The target is a bacterial HPr domain-containing protein.

Target sequence: MNYGERLVTVENRLGLHARPAAELVKLAAKFESEITISKDEMAVNGKSILGVMTLAAECGSVLLLKAEGADAERAVEELAKLLAHNYQEE

Starting nanobody, numbered sequentially rather than by an antibody scheme: QVKLEESGGGLVQAGGSLRLSCAASGSDISSHIFGWFRQAPGKEREFVADISSRDGTTYYADSVKGRFTIYRDNYKNTVYLQMNSLKPEDTAVYYCNAVDSETAAQYWGQGTQVTVSS

Structure prediction before any mutation:
């Protein structure tokens, strides 16, 4: 089975709060792969807004992205790009 | 517990090369994804490169793609970052990072300074 894993830093100054979390989940939902996002020893479903917000990832947090499925490599690449962007909060 | 020690930093002129090393010790690192991150003065820490635990697949930041190469020597339990065609913009403290791909336990080295003069 296809598999992808990648490290990424949260670049948003206010962290992975509701708005950037919603954009992340929206993107993740476009992929067929299962998506897991982990911070430290906490892992959440990347397609779940409540899961992603539970990470409470602050700016500068390093996350592990994992994907399993036919589009896994593309999924980790696209999600990492989204997380590395600094969203405008105002 | 994994301990990481970076080395190989220093002062180099623009266009030069350096190889950073990240020596890992403490426990089996076969399940760990390794990365290099850097932080320039006044900036946030940014991703440079990583190497997968399972198949050795690598990813690079766009700013270093084609100039930097991450690789692993399993015999020496060491991860490297070969940095070529260095630019003043590459000046930063470079950190080695290891994350257990199963538990997400995360480990950092102390960093090594890279300074690129014009």
């Amino acid at each position: 089975m296809n598999y992808g894993e990648r490290l990424v830093t949260v670049e948003n100054r206010l962290g992975l709060h509701a708005r950037p979390a919603a954009e992340l989940v929206k993107l993740a939902a476009k992929f067929e792969s299962e998506i897991t996002i982990s911070k430290d020893e906490m892992a959440v479903n990347g397609k779940s807004i409540l899961g992603v917000m539970t990470l409470a990832a602050e700016c500068g947090s390093v996350l592990l992205l994992k994907a399993e499925g036919a589009d896994a490599e593309r999924a980790v690449e696209e999600l990492a790009k989204l997380l590395a962007h600094n969203y405008q909060e105002e | 517990q994994v301990k990481l020690e970076e080395s190989g930093g220093g002062l180099v002129q623009a266009g030069g090369s350096l190889r950073l090393s990240c020596a890992a010790s403490g426990s089996d690192i076969s399940s760990h994804i390794f990365g290099w991150f850097r932080q320039a003065p006044g900036k946030e820490r940014e991703f440079v490169a990583d190497i997968s635990s399972r198949d050795g697949t690598t990813y690079y930041a766009d700013s270093v793609k084609g100039r930097f190469t991450i690789y692993r020597d399993n015999y020496k339990n060491t991860v490297y970052l070969q940095m070529n065609s260095l630019k003043p913009e590459d000046t930063a403290v470079y950190y080695c990072n290891a994350v257990d791909s199963e538990t997400a336990a995360q480990y950092w080295g102390q960093g090594t300074q890279v300074t690129v003069s014009s």

All structures and effects described here come from comparing computed predictions, not from measurements.

## Design 1

What does Asp50Leu + Ser53Gly + Thr103Asn do to the starting nanobody? It is predicted to be very harmful, leaving no reliable binding pose. In CDR2, Asp50 hydrogen-bonds to the target's Leu7 backbone and Ser53 to its Glu5, while Thr103 in CDR3 is peripheral. Losing those polar side chains may matter, but the swaps cannot be separated. The starting nanobody remains the parent sequence.

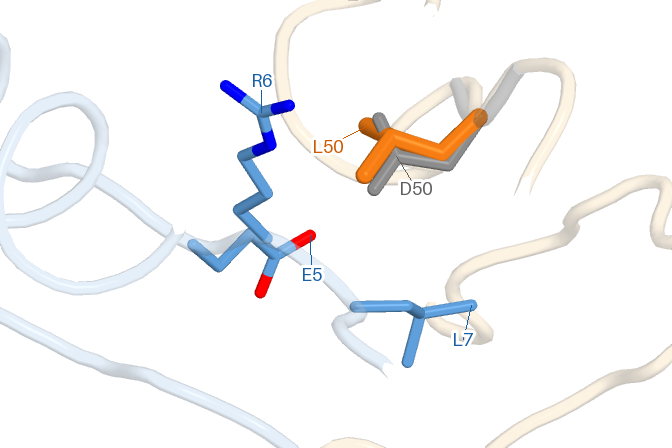
Asp50Leu overlaid on the earlier pose near target Glu5, Arg6 and Leu7, with the old side chain gray, the new one orange and target residues blue. Here and below, any dashes link polar atoms that lie close in one sampled model; the text follows the consensus of the predictions, so the two can differ.

## Design 2

How does Asp28Ser + Phe34Met + Ala104Gly fare? Predicted affinity increases, and this becomes the parent sequence. In CDR1, position 28 makes no lasting contact and position 34 only grazes the target's Leu7, before and after. CDR3 position 104 stays near the target's Asp40 and Glu41, now brushing Leu64 instead of Ser38. These faint contacts neither explain the gain nor single out a swap.

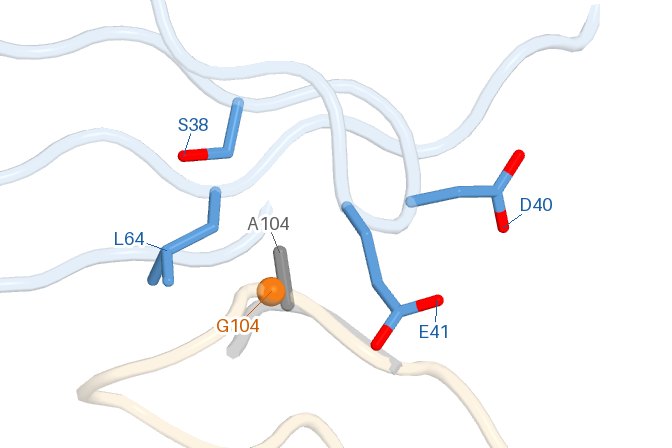
Ala104Gly beside target Ser38, Asp40, Glu41 and Leu64.

## Design 3

What follows from Tyr59Gln in CDR2? The swap is predicted to destabilize the complex and is dropped. Tyrosine rests against the target's Arg6; glutamine keeps that contact and adds a hydrogen bond. A broad aromatic face probably serves better here than an extra polar bond.

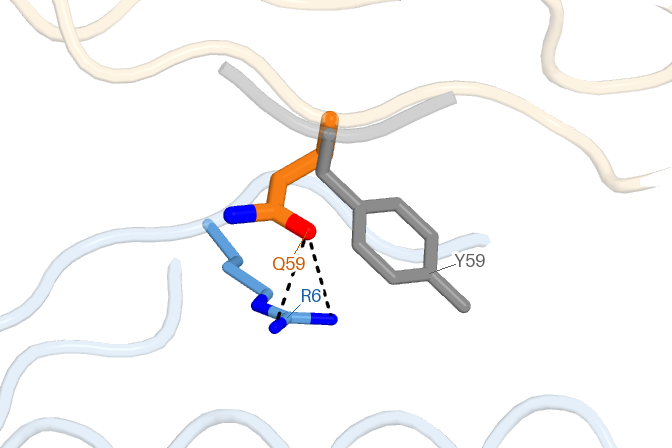
Tyr59Gln beside target Arg6.

## Design 4

And Asn97Asp in CDR3? Predicted affinity decreases sharply, with no credible pose, so Asn97 stays. It only skims the target's Leu7 and Val62, but a charge beside these hydrophobic residues may be costly to shield from water.

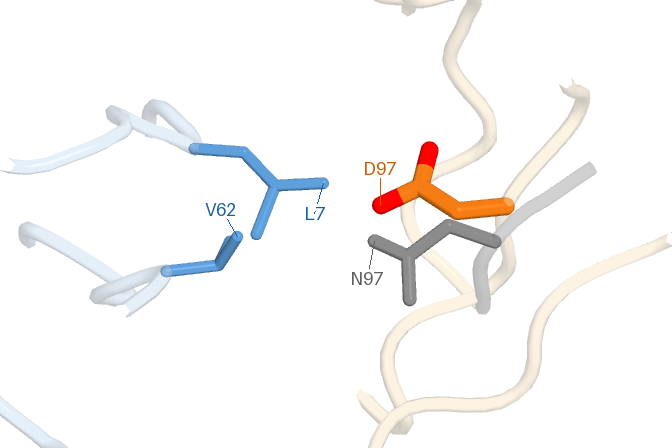
Asn97Asp near target Leu7 and Val62.

## Design 5

What comes of Asp50Ser + Ser101Tyr + Glu102Asp? The set is predicted to be deleterious and is discarded. Ser50 lacks the parent's salt bridge to the target's Arg6 and hydrogen bond to its Leu7 backbone. In CDR3, Tyr101 lies against the target's Glu5 and Lys66, giving up serine's bond to Glu5, while position 102 remains marginal. The binder's Ser52 also loses its Glu5 bond. Weaker polar anchoring is a plausible shared cause.

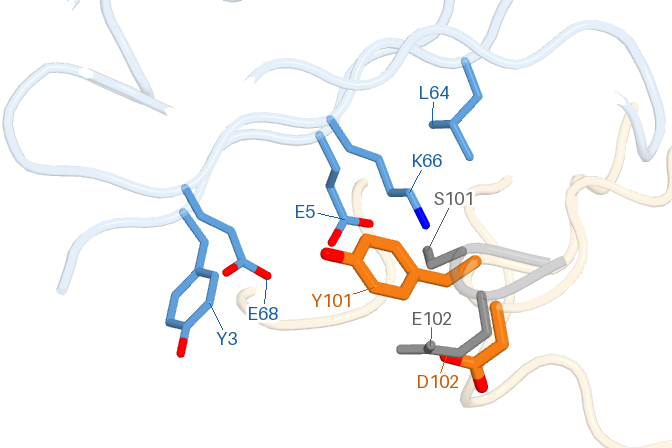
Ser101Tyr + Glu102Asp with target Tyr3, Glu5, Leu64, Lys66 and Glu68.

## Design 6

How does the complex respond to Thr103Ser? The swap is predicted to be neutral, and the parent is unchanged. Both residues merely brush the target's Asp40 and Glu41, so threonine's methyl group seems to contribute little.

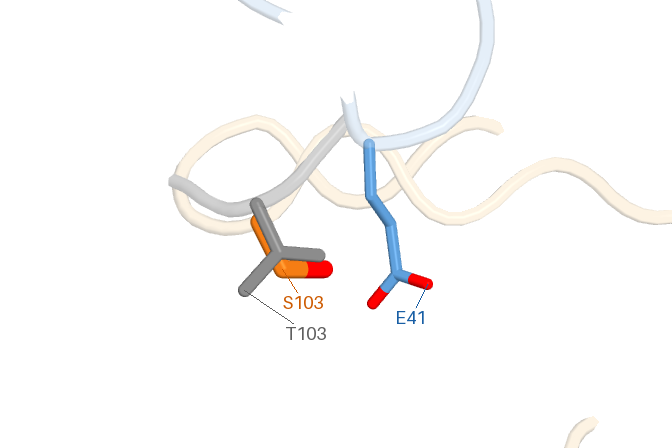
Thr103Ser near target Glu41.

## Design 7

What about Gly104Arg? It is predicted to be harmful, so glycine stays. Arginine hydrogen-bonds to the target's Ser38 and reaches Ala43, but brings a positive charge near its Lys66. Meanwhile, the binder's Ala105 loses contact with target Glu41, and its Gln106 with target Val62. Repulsion and a disturbed loop may outweigh the new bond.

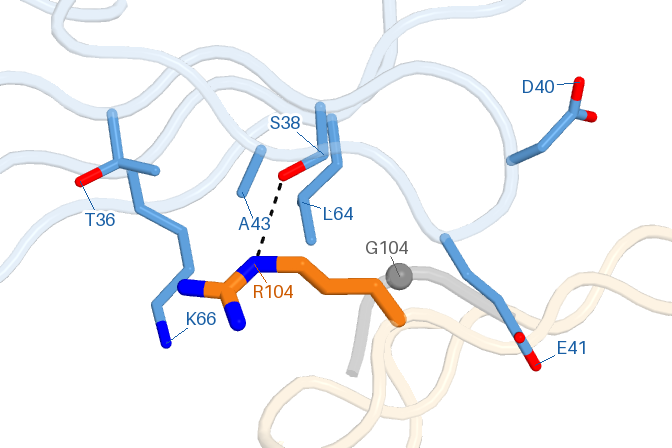
Gly104Arg among target Thr36, Ser38, Asp40, Glu41, Ala43, Leu64 and Lys66.

## Design 8

What does Gln106Ile bring to CDR3? It is predicted to destabilize the complex severely, leaving no dependable pose, and is rejected. Glutamine lies against the target's Val62 and hydrogen-bonds to its backbone. Isoleucine's side chain cannot make that bond, which likely helps secure the loop.

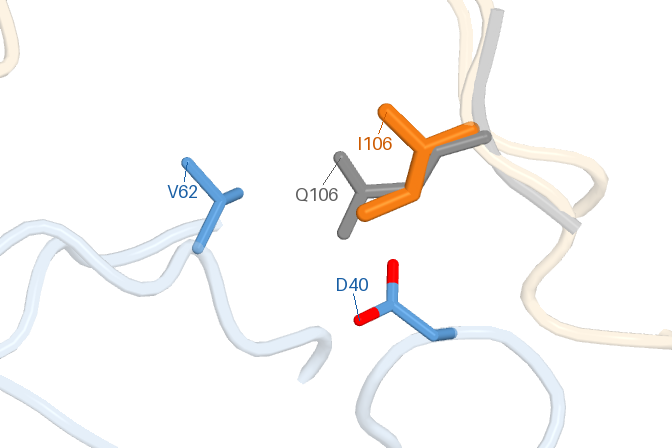
Gln106Ile beside target Asp40 and Val62.

## Design 9

How does Ser52Asn in CDR2 turn out? Predicted affinity decreases steeply and the pose becomes uncertain, so serine is retained. Ser52 sits against the target's Glu5 and hydrogen-bonds to it. Asparagine is also polar, but may be too large for this spot.

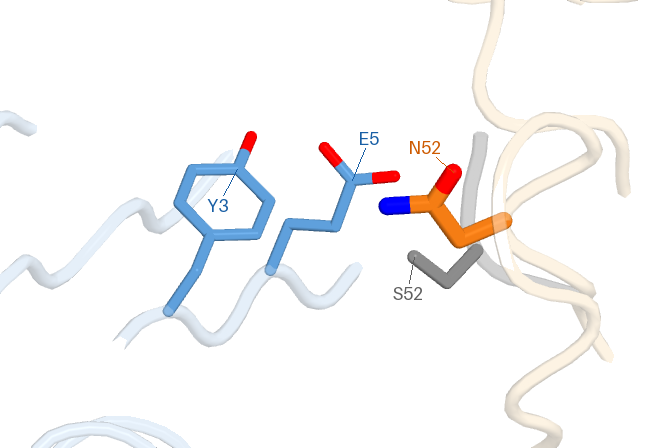
Ser52Asn superimposed on the earlier pose near target Tyr3 and Glu5.

## Design 10

What is the effect of Asp100Ser + Glu102Trp + Gly104Asn? This CDR3 set is predicted to be highly deleterious and is set aside. Positions 100 and 102 lose their light contacts with the target's Leu64 and Lys66, respectively, while Asn104 gains a hydrogen bond to its Ser38. Such modest changes do not explain so large a loss, and no one swap can be blamed.

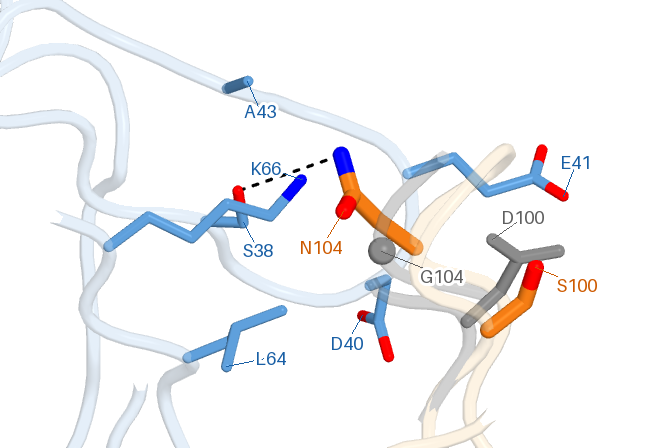
Gly104Asn + Asp100Ser with target Ser38, Asp40, Glu41, Ala43, Leu64 and Lys66.

## Design 11

Where does Ser52Leu + Ser53Met + Ser101Lys lead? It is predicted to be very harmful, with no convincing pose, and the parent stands. All three serines hydrogen-bond to the target's Glu5, and Ser101 also bonds through its backbone to target Lys66. Bulkier residues probably disrupt this network, though their individual shares are unknown.

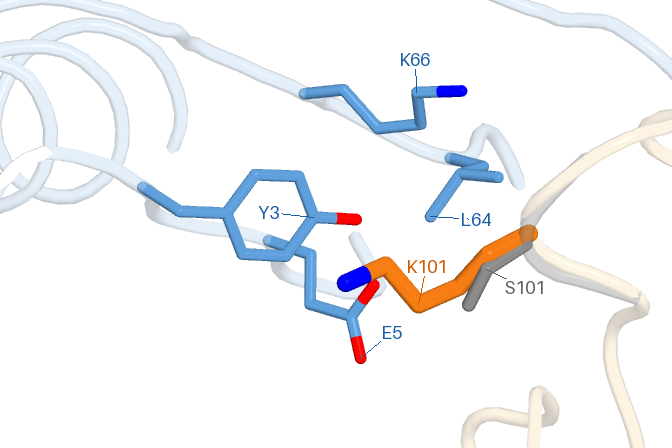
Ser101Lys placed on the earlier pose near target Tyr3, Glu5, Leu64 and Lys66.

## Design 12

What happens with His32Tyr + Ile33Val + Asp55Lys? Predicted affinity decreases, and the set is not kept. In CDR1, position 32 makes no lasting contact either way, while Val33 keeps the target's Glu5 and Leu7 and exchanges Arg6 for Leu64. In CDR2, Lys55 turns a like-charge encounter with target Glu73 into a salt bridge. However, the binder's Ser52 loses its Glu5 bond, which may cost more than the bridge provides.

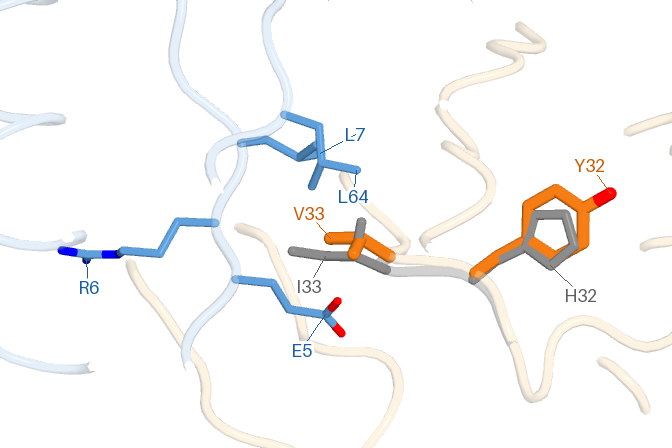
Ile33Val + His32Tyr near target Glu5, Arg6, Leu7 and Leu64.

## Design 13

What does Asp50Asn do? It is predicted to stabilize the complex and joins the parent sequence. Asparagine gives up the salt bridge to the target's Arg6, but hydrogen-bonds to the backbone of both Glu5 and Leu7. Its amide can donate as well as accept hydrogen bonds, which probably suits this strand better than a charge does. The binder's framework Glu44 also gains contact with target Cys59 and Gly60.

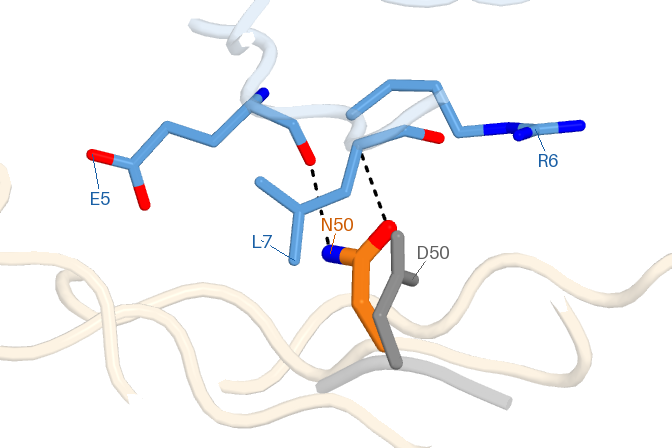
Asp50Asn beside target Glu5, Arg6 and Leu7.

## Design 14

How does Tyr59Trp compare? It is predicted to be deleterious, so tyrosine remains. In this parent, Tyr59 lies against the target's Glu5 and Arg6 and the helix residues Val76 and Glu77. Tryptophan exchanges Glu5 for Glu73, and the binder's Asn50 loses its bond to the Glu5 backbone. The larger ring may shift CDR2 out of place.

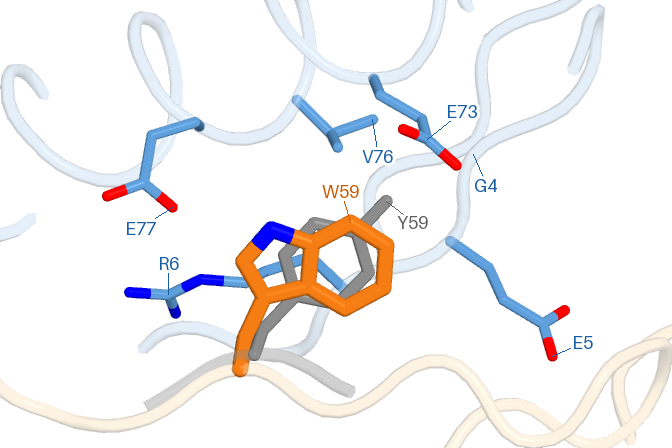
Tyr59Trp among target Gly4, Glu5, Arg6, Glu73, Val76 and Glu77.

## Design 15

What results from Gln106Arg? The swap is predicted to be harmful and is left behind. Arginine preserves the bond to the target's Val62 backbone, adds one to the Ser38 backbone and touches Asp40. Yet the binder's Val99 loses target Leu7, and its Ala105 loses target Glu41. Accommodating the longer side chain may loosen CDR3 elsewhere.

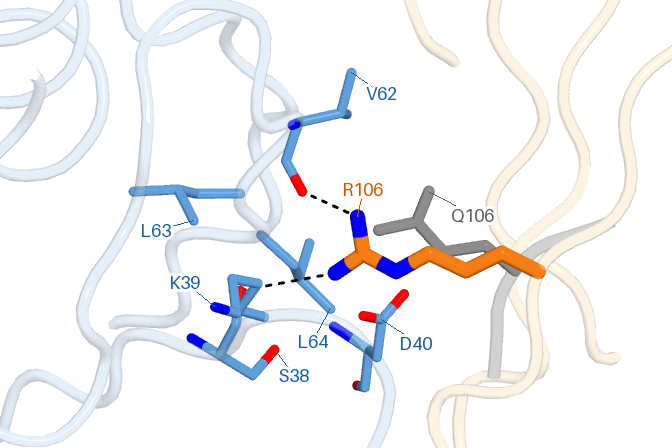
Gln106Arg with target Ser38, Lys39, Asp40, Val62, Leu63 and Leu64.

## Design 16

And Ser52Asp? It is predicted to destabilize the complex greatly, with no trustworthy pose, and is dropped. Serine's hydroxyl bonds to the target's Glu5, whereas aspartate would set one negative charge against another. Since neutral asparagine also fares badly, size probably matters as well.

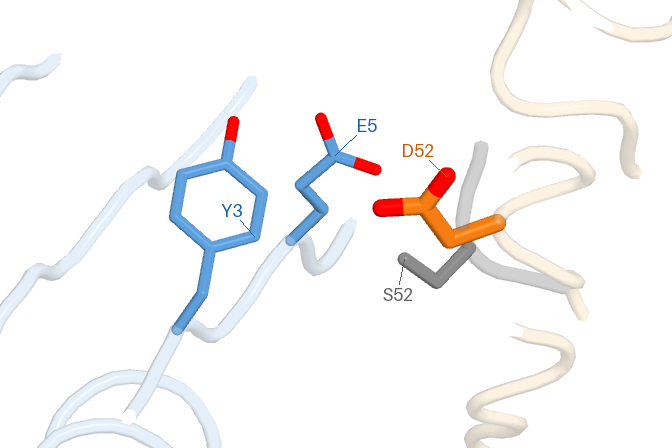
Ser52Asp overlaid on the earlier pose near target Tyr3 and Glu5.

## Design 17

What does Ile33Val do by itself? It is predicted to be beneficial and is carried forward. Valine touches the same target residues as isoleucine, Glu5, Leu7 and Leu64, and the binder's Val99 regains contact with Leu64. The smaller side chain may let CDR3 settle closer. The loss in Design 12 may therefore reflect the accompanying swaps or the different parent.

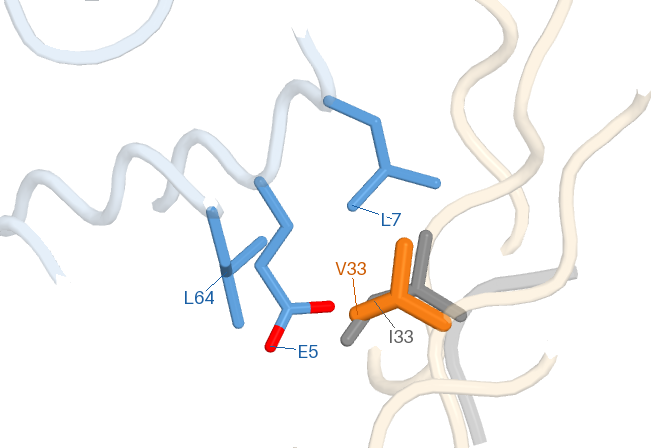
Ile33Val against target Glu5, Leu7 and Leu64.

## Design 18

How does Asn50Asp + Ser52Asn + Tyr59Trp perform? Predicted affinity decreases drastically, no reliable pose emerges, and the parent is kept. The set alters the binder's bonds to the target's Glu5 and Leu7 along with the ring lying against Arg6. Each new residue was already the less favored choice in a single-swap comparison, so all may contribute.

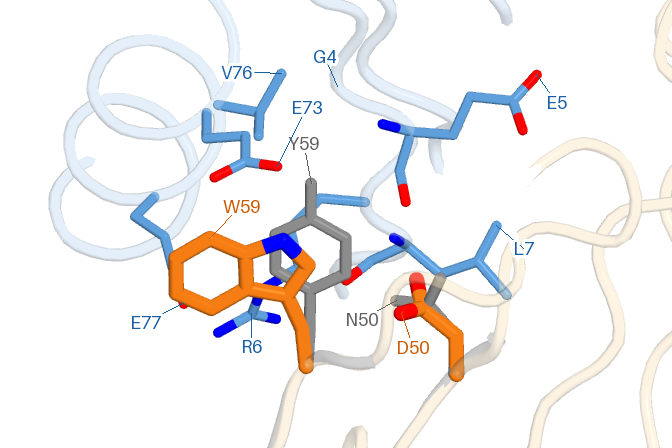
Tyr59Trp + Asn50Asp superimposed on the earlier pose with target Gly4, Glu5, Arg6, Leu7, Glu73, Val76 and Glu77.

## What the predictions favor

The best overall is Design 17, carrying Asp28Ser + Ile33Val + Phe34Met + Asp50Asn + Ala104Gly. It is predicted to bind far better than the starting nanobody, with a confidently modelled interface.

Final sequence: QVKLEESGGGLVQAGGSLRLSCAASGSSISSHVMGWFRQAPGKEREFVANISSRDGTTYYADSVKGRFTIYRDNYKNTVYLQMNSLKPEDTAVYYCNAVDSETGAQYWGQGTQVTVSS

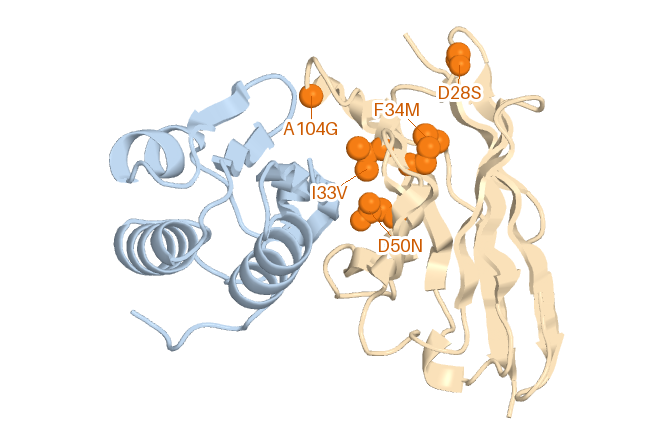
The final complex, with the target pale blue, the binder pale orange and side chains differing from the start as orange spheres.

The predictions favor a binder that grips the target's strand from Glu5 to Leu7 with compact polar side chains: a neutral amide at position 50 for the backbone, and serines at 52 and 53 for Glu5. Tyrosine at 59 covers the target's Arg6 and nearby helix, and is preferred to glutamine or tryptophan.

The target's hydrophobic patch of Leu7, Val62 and Leu64 is covered by the binder's Val33 and Val99 and its framework Phe37, Phe47 and Trp108, though of these only position 33 was varied. In CDR3, the backbone of Ser101 holds target Lys66, and Gln106 bonds to the target's Val62 backbone. Position 103 accepts serine or threonine, while 104 appears best kept small.

The predictions argue against larger or acidic residues at 52, a negative charge at 97, arginine at 104, and isoleucine or arginine at 106. They also caution against adding a hydrogen bond or salt bridge at the expense of the contacts that already hold the loops in place.